A binder for this site on an archaeal transcriptional regulator faces a mixed chemical problem. Charged lysines and glutamates lie beside nonpolar side chains and exposed backbone, so covering the greasy surface also means finding partners for polar groups that lose their water.

Target sequence: MDGANNGKMQEERYAIDERRQVVDKILNALADKYNRLILTSTIDEPKSALQISKEHGIPASTVYRKLHMLEKDGLIKVDGSVIDNGKRYYLYKSNIKAINIIFTMNTLKVDVILNKDMKRSAYW

Starting nanobody: QVQLVESGGGLVQVGGSLRLSCVVSGSTFSSYALGWYRQAPGKRREMVADIFRTGSTDYAGSVKGRFTISRDNAKKTSYLQMNNVKPEDTGVYYCRLAQILDYWGQGTQVTVSS

This is the structural model for those sequences.
Amino acid sequence: MDGANNGKMQEERYAIDERRQVVDKILNALADKYNRLILTSTIDEPKSALQISKEHGIPASTVYRKLHMLEKDGLIKVDGSVIDNGKRYYLYKSNIKAINIIFTMNTLKVDVILNKDMKRSAYW
Amino acid sequence: QVQLVESGGGLVQVGGSLRLSCVVSGSTFSSYALGWYRQAPGKRREMVADIFRTGSTDYAGSVKGRFTISRDNAKKTSYLQMNNVKPEDTGVYYCRLAQILDYWGQGTQVTVSS
Repeated sequence: MDGANNGKMQEERYAIDERRQVVDKILNALADKYNRLILTSTIDEPKSALQISKEHGIPASTVYRKLHMLEKDGLIKVDGSVIDNGKRYYLYKSNIKAINIIFTMNTLKVDVILNKDMKRSAYW
Repeated sequence: QVQLVESGGGLVQVGGSLRLSCVVSGSTFSSYALGWYRQAPGKRREMVADIFRTGSTDYAGSVKGRFTISRDNAKKTSYLQMNNVKPEDTGVYYCRLAQILDYWGQGTQVTVSS
């Protein structure tokens, strides 16, 4: 049984398909200026939707909608929460530190540098 | 290393109920969105339900009102409660952990018989 060669070819095909999906997800997200602001402002410090809204002058409802889709796509994560007046506010942190995009007529390549700074969460 | 293991699939009669479970290991499970996707024979994998860290949920229109996704962060487990199942619900159900490169389970077969 030639399972090793077949497994490697199938693994390679899956990796190519997954890279294309990641490329499309990244490009779609970065096309939106609010997504770019949210991601860049949460690289170093986790922030609530209300903090992001206030800091950038973005309506809070818009920030919540963008965070919803960014979380769905795995580009942002919840990294803690705070309690304020009995209400829990989740803190969001970018999973992305940097992105390199190379586009030519024959190539579309997206390299993602992950944000691996796992700081302690705020008060619980 | 992240692993997702689905269970609870099997044969169910039309109109019946089934509960799928997905246990996640090797990850900071509670930081990420979770999902259930399915693939019917000859079709693309499609979203069934997503649940977010906040507890909010999204459903495909075809399952809304019949299926319920939930999560237990302490047990690192996602659940899909399938009620009033239809033949169209037949397929392989995959658990998803939403990251830049998604993590997927190996899938569990659900077969709805008439």

All structures and binding effects here are computed rather than measured, and may be mistaken. Residues are numbered sequentially along each chain, without an antibody numbering scheme.

Initially, the nanobody's CDR1 loop meets the target strand at K77 and V78, and CDR2 covers the target helix bearing H68, E71 and K72. CDR3 reaches from target E18, V22 and K25 to N95 and I96. Each mutant is compared with the baseline, the best design so far, and every mutation is in the binder.

## Positions 98 and 101

Combining A to Q at position 98 with L to Y at position 101 makes predicted binding much weaker. Residue 98 still only grazes the target, while tyrosine keeps leucine's contact with target V22 but loses E18. Despite gains elsewhere, binder A33 leaves target E71, and binder R96 loses its hydrogen bond to the target K72 backbone. Neither mutation can be blamed alone, and both are dropped.

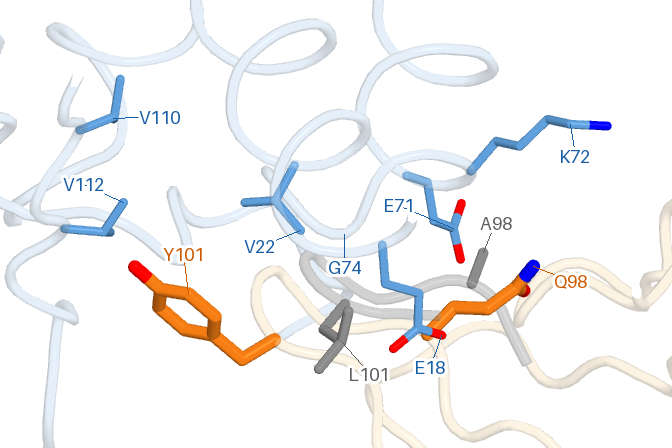
A to Q at position 98 and L to Y at position 101, with old side chains gray, new ones orange, and target residues including E18, V22 and K72 blue. Throughout, dashed lines are the polar contacts of just the one model drawn; the text counts only contacts that most of the models share.

## Alanine at 99

Q to A at position 99 is predicted to improve binding. The hydrogen bond to target K25 survives because it uses this residue's backbone, and neighboring binder I100 gains contact with target L114. A smaller side chain may let the loop settle more closely. This becomes the baseline.

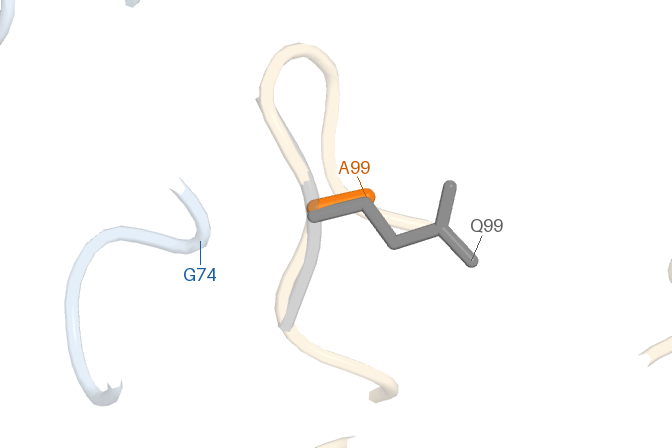
Q to A at position 99, beside target G74.

## Arginine at 32

The mutant with Y to R at position 32 scores above the baseline and replaces it. Tyrosine only brushes target E71 at this stage, and arginine lightly touches E71, G74 and N95. Binder I100 gains target L75, while binder S31 loses a hydrogen bond to target V78. These contacts do not clearly explain the gain.

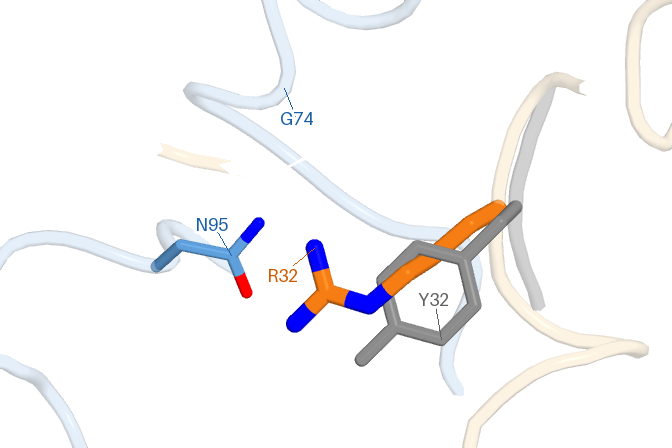
Y to R at position 32, with target G74 and N95.

## Asparagine at 58

D to N at position 58 is predicted to be harmful. Aspartate hydrogen-bonds to target H68, whereas asparagine merely skims target K72. Since the two are similar in size, the negative charge probably matters beside this histidine and lysine. Aspartate stays.

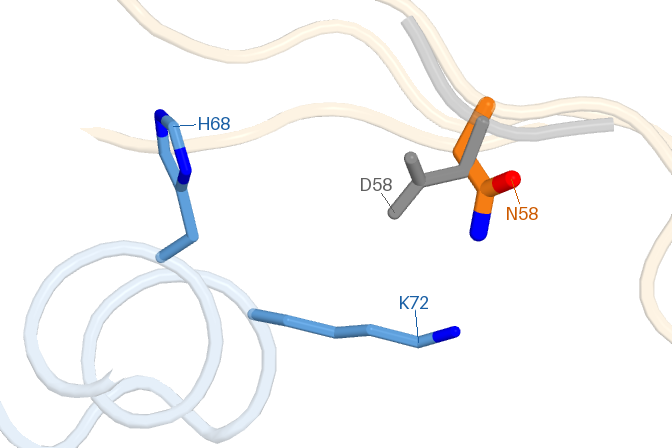
D to N at position 58, with target H68 and K72.

## Tryptophan at 32

With R to W at position 32, predicted binding is weaker. Unlike the lightly engaged arginine, tryptophan rests against target V78 and hydrogen-bonds to its backbone. However, the pose shifts and binder S31 loses its backbone pairing with that same valine. The new contact seems to cost more than it brings, so arginine remains.

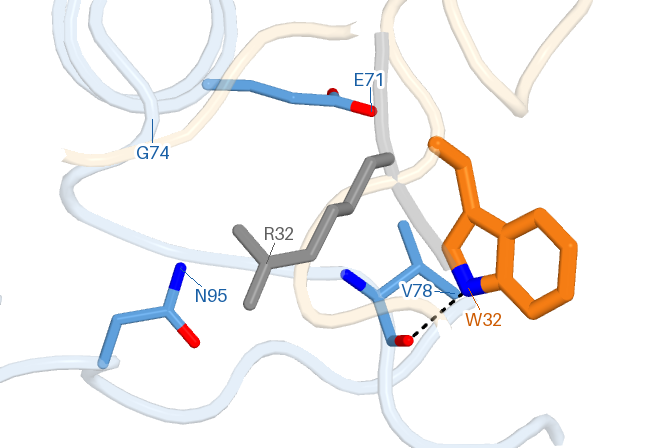
R to W at position 32, with target E71, G74, V78 and N95.

## Asparagine at 52

F to N at position 52 scores far below the baseline and is discarded. Phenylalanine lies across target H68, E71 and K72, whose side chains offer carbon surface despite their polar groups. The mutant cannot be placed reliably, so its contacts are unknown, but losing the broad ring is a plausible cause.

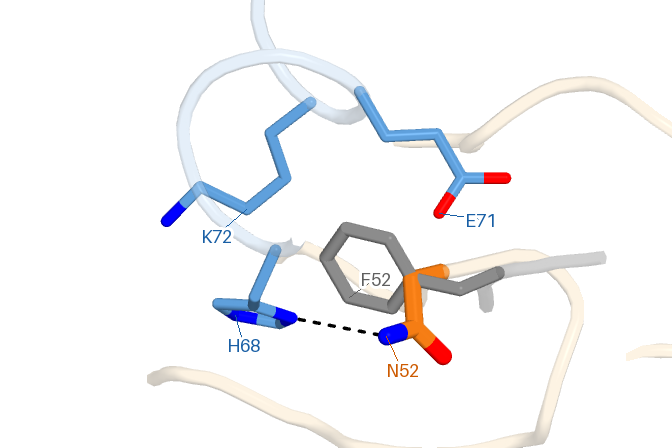
F to N at position 52, with target H68, E71 and K72.

## Alanine at 53

R to A at position 53 is predicted to be helpful and is carried forward. Alanine retains the backbone hydrogen bond to target E71 and the contact with target V78, giving up only Y90. Holding a long, charged arginine in place may cost more than that extra contact repays.

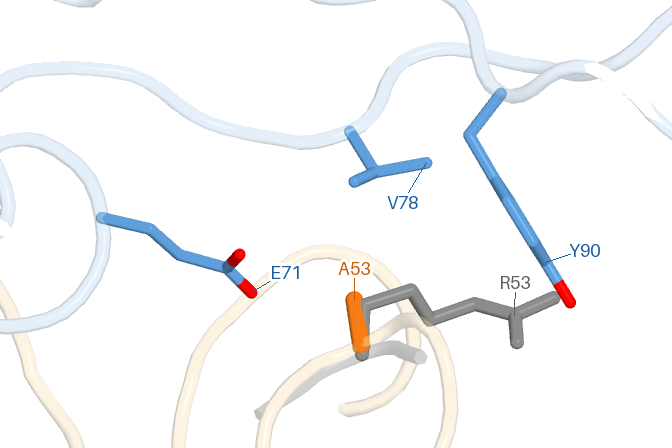
R to A at position 53, with target E71, V78 and Y90.

## Glutamine at 99

The reversal, A to Q at position 99, is predicted to impair binding greatly. Both residues hydrogen-bond through their backbone to target K25, so the contacts leave the difference unexplained. The result agrees with the earlier preference for alanine, which stays.

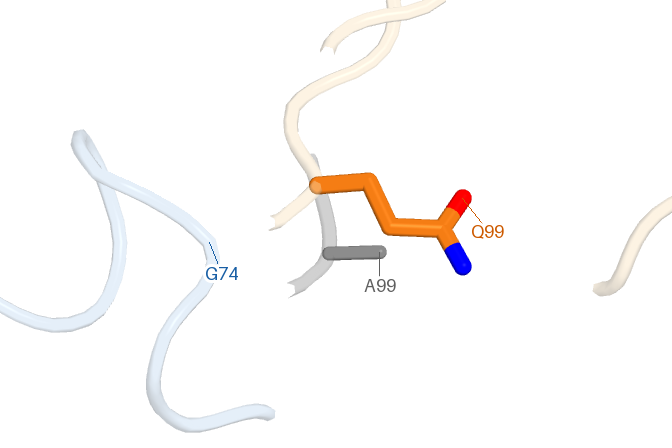
A to Q at position 99, beside target G74.

## Glutamine at 102

D to Q at position 102 is inferior by the score. In this baseline, aspartate sits loosely near target Q21 and K25, while glutamine hydrogen-bonds to the target K72 backbone. Opposite charges attract even without close contact, which may favor aspartate near K25. The baseline stands.

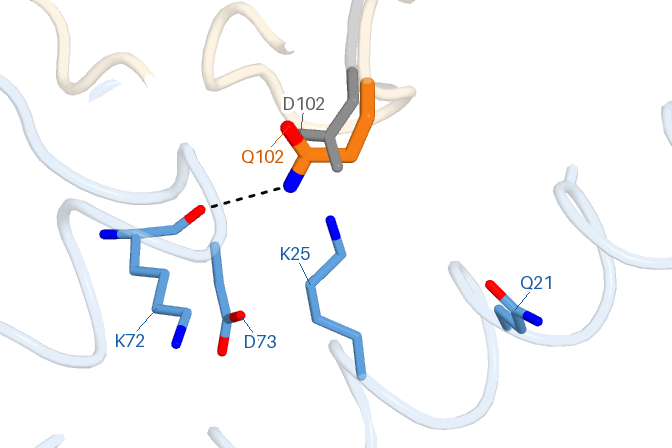
D to Q at position 102, with target Q21, K25, K72 and D73.

## Proline at 101

Predicted binding is far weaker after L to P at position 101. Leucine lies against target E18 and V22, but proline meets target H68 in a different pose. Proline restricts the backbone and removes its amide hydrogen, so it may reshape CDR3. It is not kept.

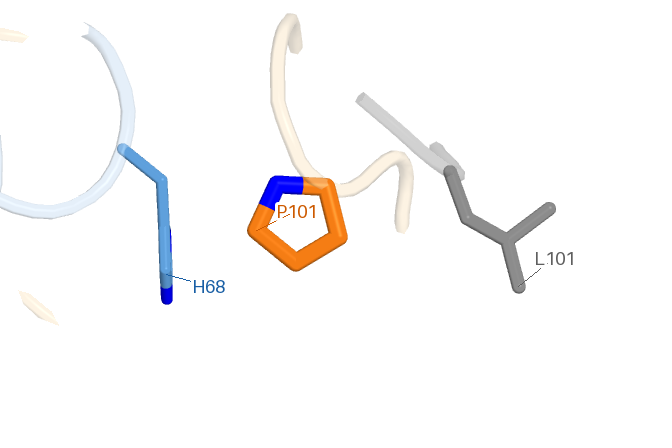
L to P at position 101 near target H68, with the old binder laid onto the new pose.

## Glutamine at 52

F to Q at position 52 is predicted to be very harmful. Glutamine still touches target H68 and E71 and adds hydrogen bonds to H68, but loses the ring's contact with K72. Together with the asparagine result, this suggests that polar bonds, which must compete with water, cannot replace broad nonpolar coverage here. Phenylalanine remains.

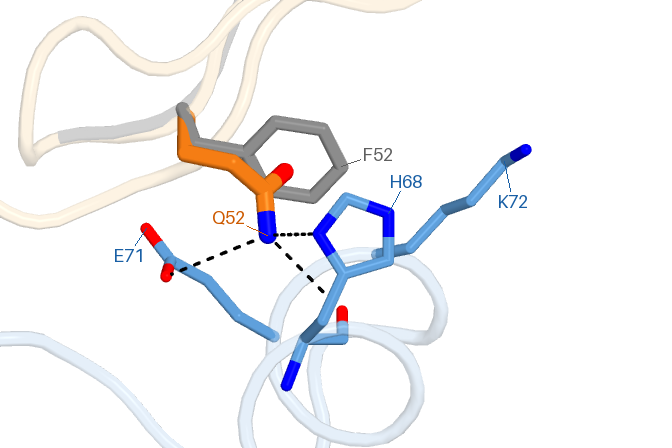
F to Q at position 52, with target H68, E71 and K72.

## Glycine at 100

I to G at position 100 is far inferior by the score. Isoleucine nestles among target L75, I96 and L114. Glycine forfeits those contacts, the pose shifts, and binder residues 99 and 100 lose their backbone bonds to target K25. A new backbone bond to target G74 apparently cannot compensate for uncovering the hydrophobic patch, and the mutation is dropped.

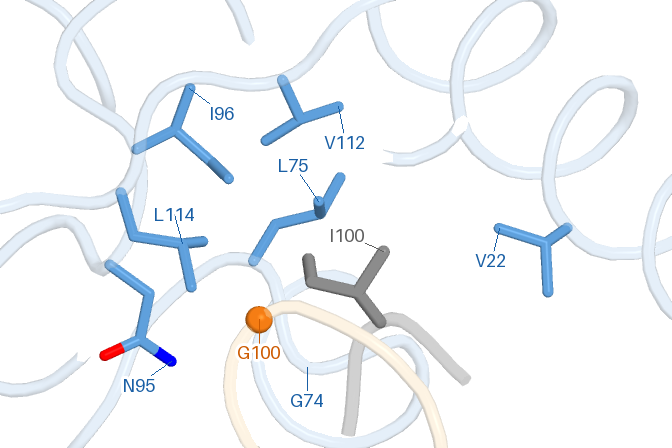
I to G at position 100, with target residues including G74, L75, I96 and L114.

## Positions 100 and 101

With I to V at position 100 and L to F at position 101 together, predicted binding is stronger. On the target, valine keeps K25, I96 and L114, exchanges L75 for V112, and adds a backbone hydrogen bond with G74. Phenylalanine retains target V22 but loses E18. Valine may fill the patch while letting the backbone approach, although neither mutation is tested alone. Both enter the baseline.

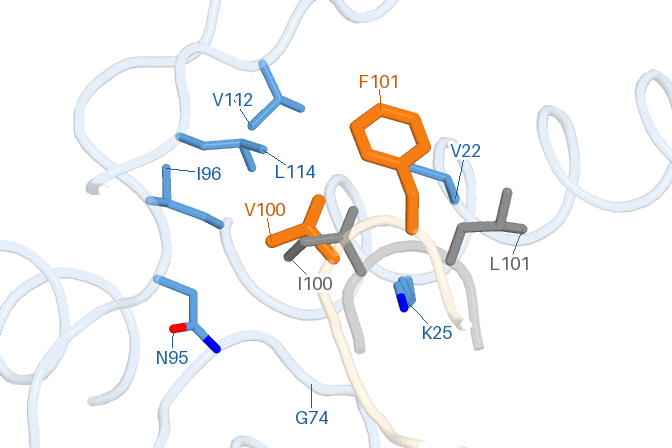
I to V at position 100 and L to F at position 101, with target residues including V22, G74, I96 and V112.

## Tyrosine at 102

D to Y at position 102 is predicted to impair binding. Aspartate now forms a salt bridge with target K25, which tyrosine replaces with surface contact against K25 and D73. As with glutamine, losing the charge is the likely cost, and aspartate is retained.

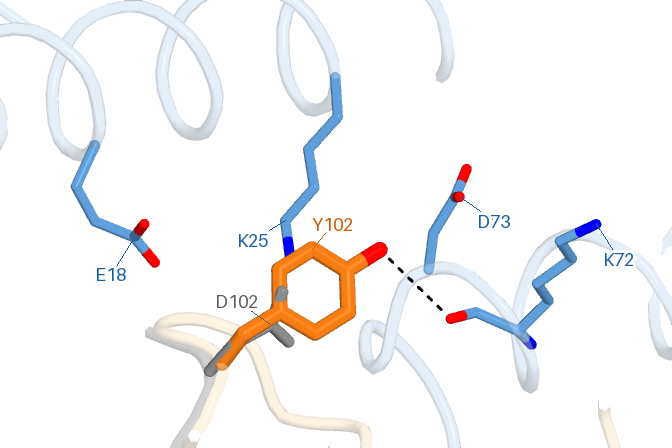
D to Y at position 102, with target E18, K25, K72 and D73.

## Methionine at 100

The mutant carrying V to M at position 100 scores far below the baseline. Methionine reaches target L75, V112 and L114 but loses I96 and the backbone bond with G74. The pose shifts, and binder D58 loses its hydrogen bond to target H68. The longer chain probably fits less well despite being hydrophobic, so valine stays.

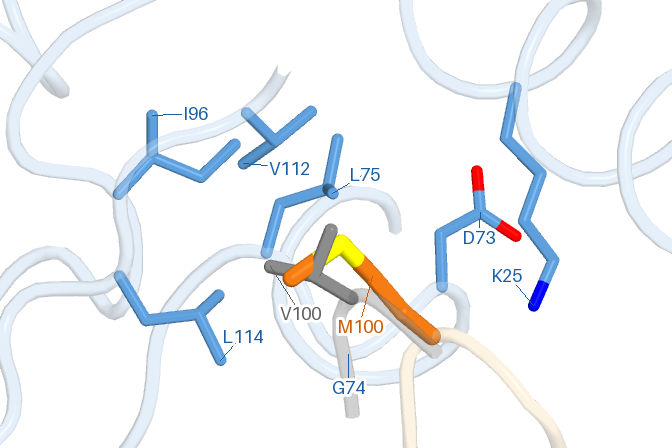
V to M at position 100, with target residues including L75, I96, V112 and L114.

## Isoleucine at 99

A to I at position 99 makes predicted binding weaker and is set aside. The backbone bond to target K25 disappears as the pose shifts, leaving only glancing contacts with target G74 and M118. Polar glutamine and nonpolar isoleucine both trail alanine, which points to size as the constraint.

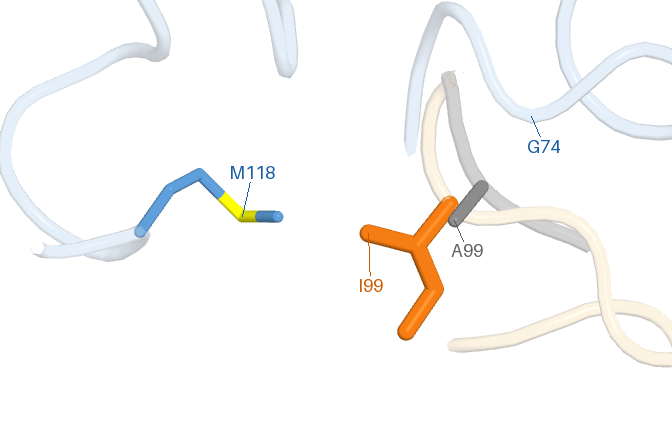
A to I at position 99, with target G74 and M118.

## Positions 32 and 33

Pairing R to N at position 32 with A to P at position 33 is predicted to be strongly harmful. Asparagine removes a positive charge near target K77 but finds no stable contact, while proline keeps alanine's contact with target E71. Binder S31 loses its backbone pairing with target V78, possibly because CDR1 is distorted. The two effects cannot be separated, and neither mutation is kept.

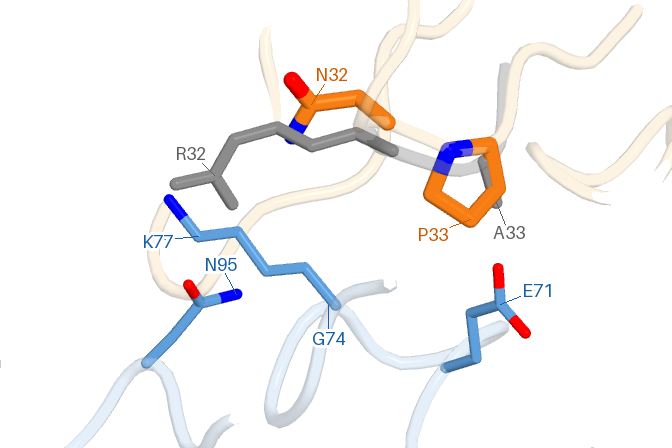
R to N at position 32 and A to P at position 33, with target E71, G74, K77 and N95.

## What the predictions favor

The best design carries Y to R at position 32, R to A at position 53, Q to A at position 99, I to V at position 100 and L to F at position 101. It scores far above the start, and its interface is modelled with confidence.

Final sequence: QVQLVESGGGLVQVGGSLRLSCVVSGSTFSSRALGWYRQAPGKRREMVADIFATGSTDYAGSVKGRFTISRDNAKKTSYLQMNNVKPEDTGVYYCRLAAVFDYWGQGTQVTVSS

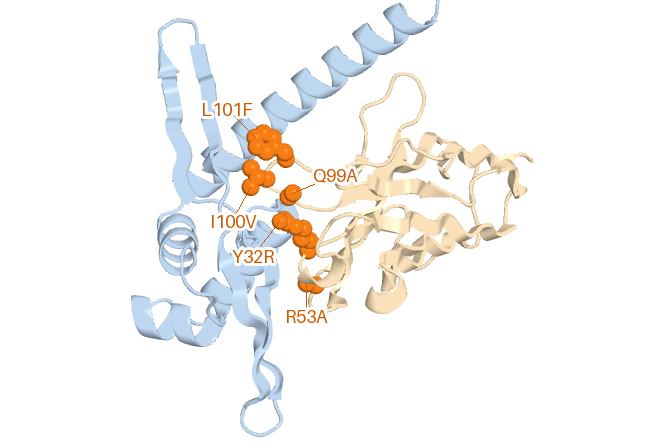
The final complex, with the target pale blue, the binder pale orange, and side chains that differ from the start as orange spheres.

In CDR3, the predictions favor a small residue at 99 and a compact, branched hydrophobe at 100. Both hydrogen-bond through their backbones to target K25, and the latter sits among target I96, V112 and L114. Binder position 101 suits a sizable nonpolar side chain against target V22, and 102 suits an acid near target K25.

In CDR2, they favor an aromatic ring at 52 over the target helix, alanine over arginine at 53, and aspartate at 58 for target H68. In CDR1, arginine is preferred at 32, for unclear reasons, with binder S31 still paired to the target V78 backbone.

The changes to avoid are polar amides at 52, neutral replacements at 58 or 102, bulk at 99, glycine or methionine at 100, and proline at 101. A new hydrogen bond is not enough to improve predicted binding when it comes at the expense of these anchors.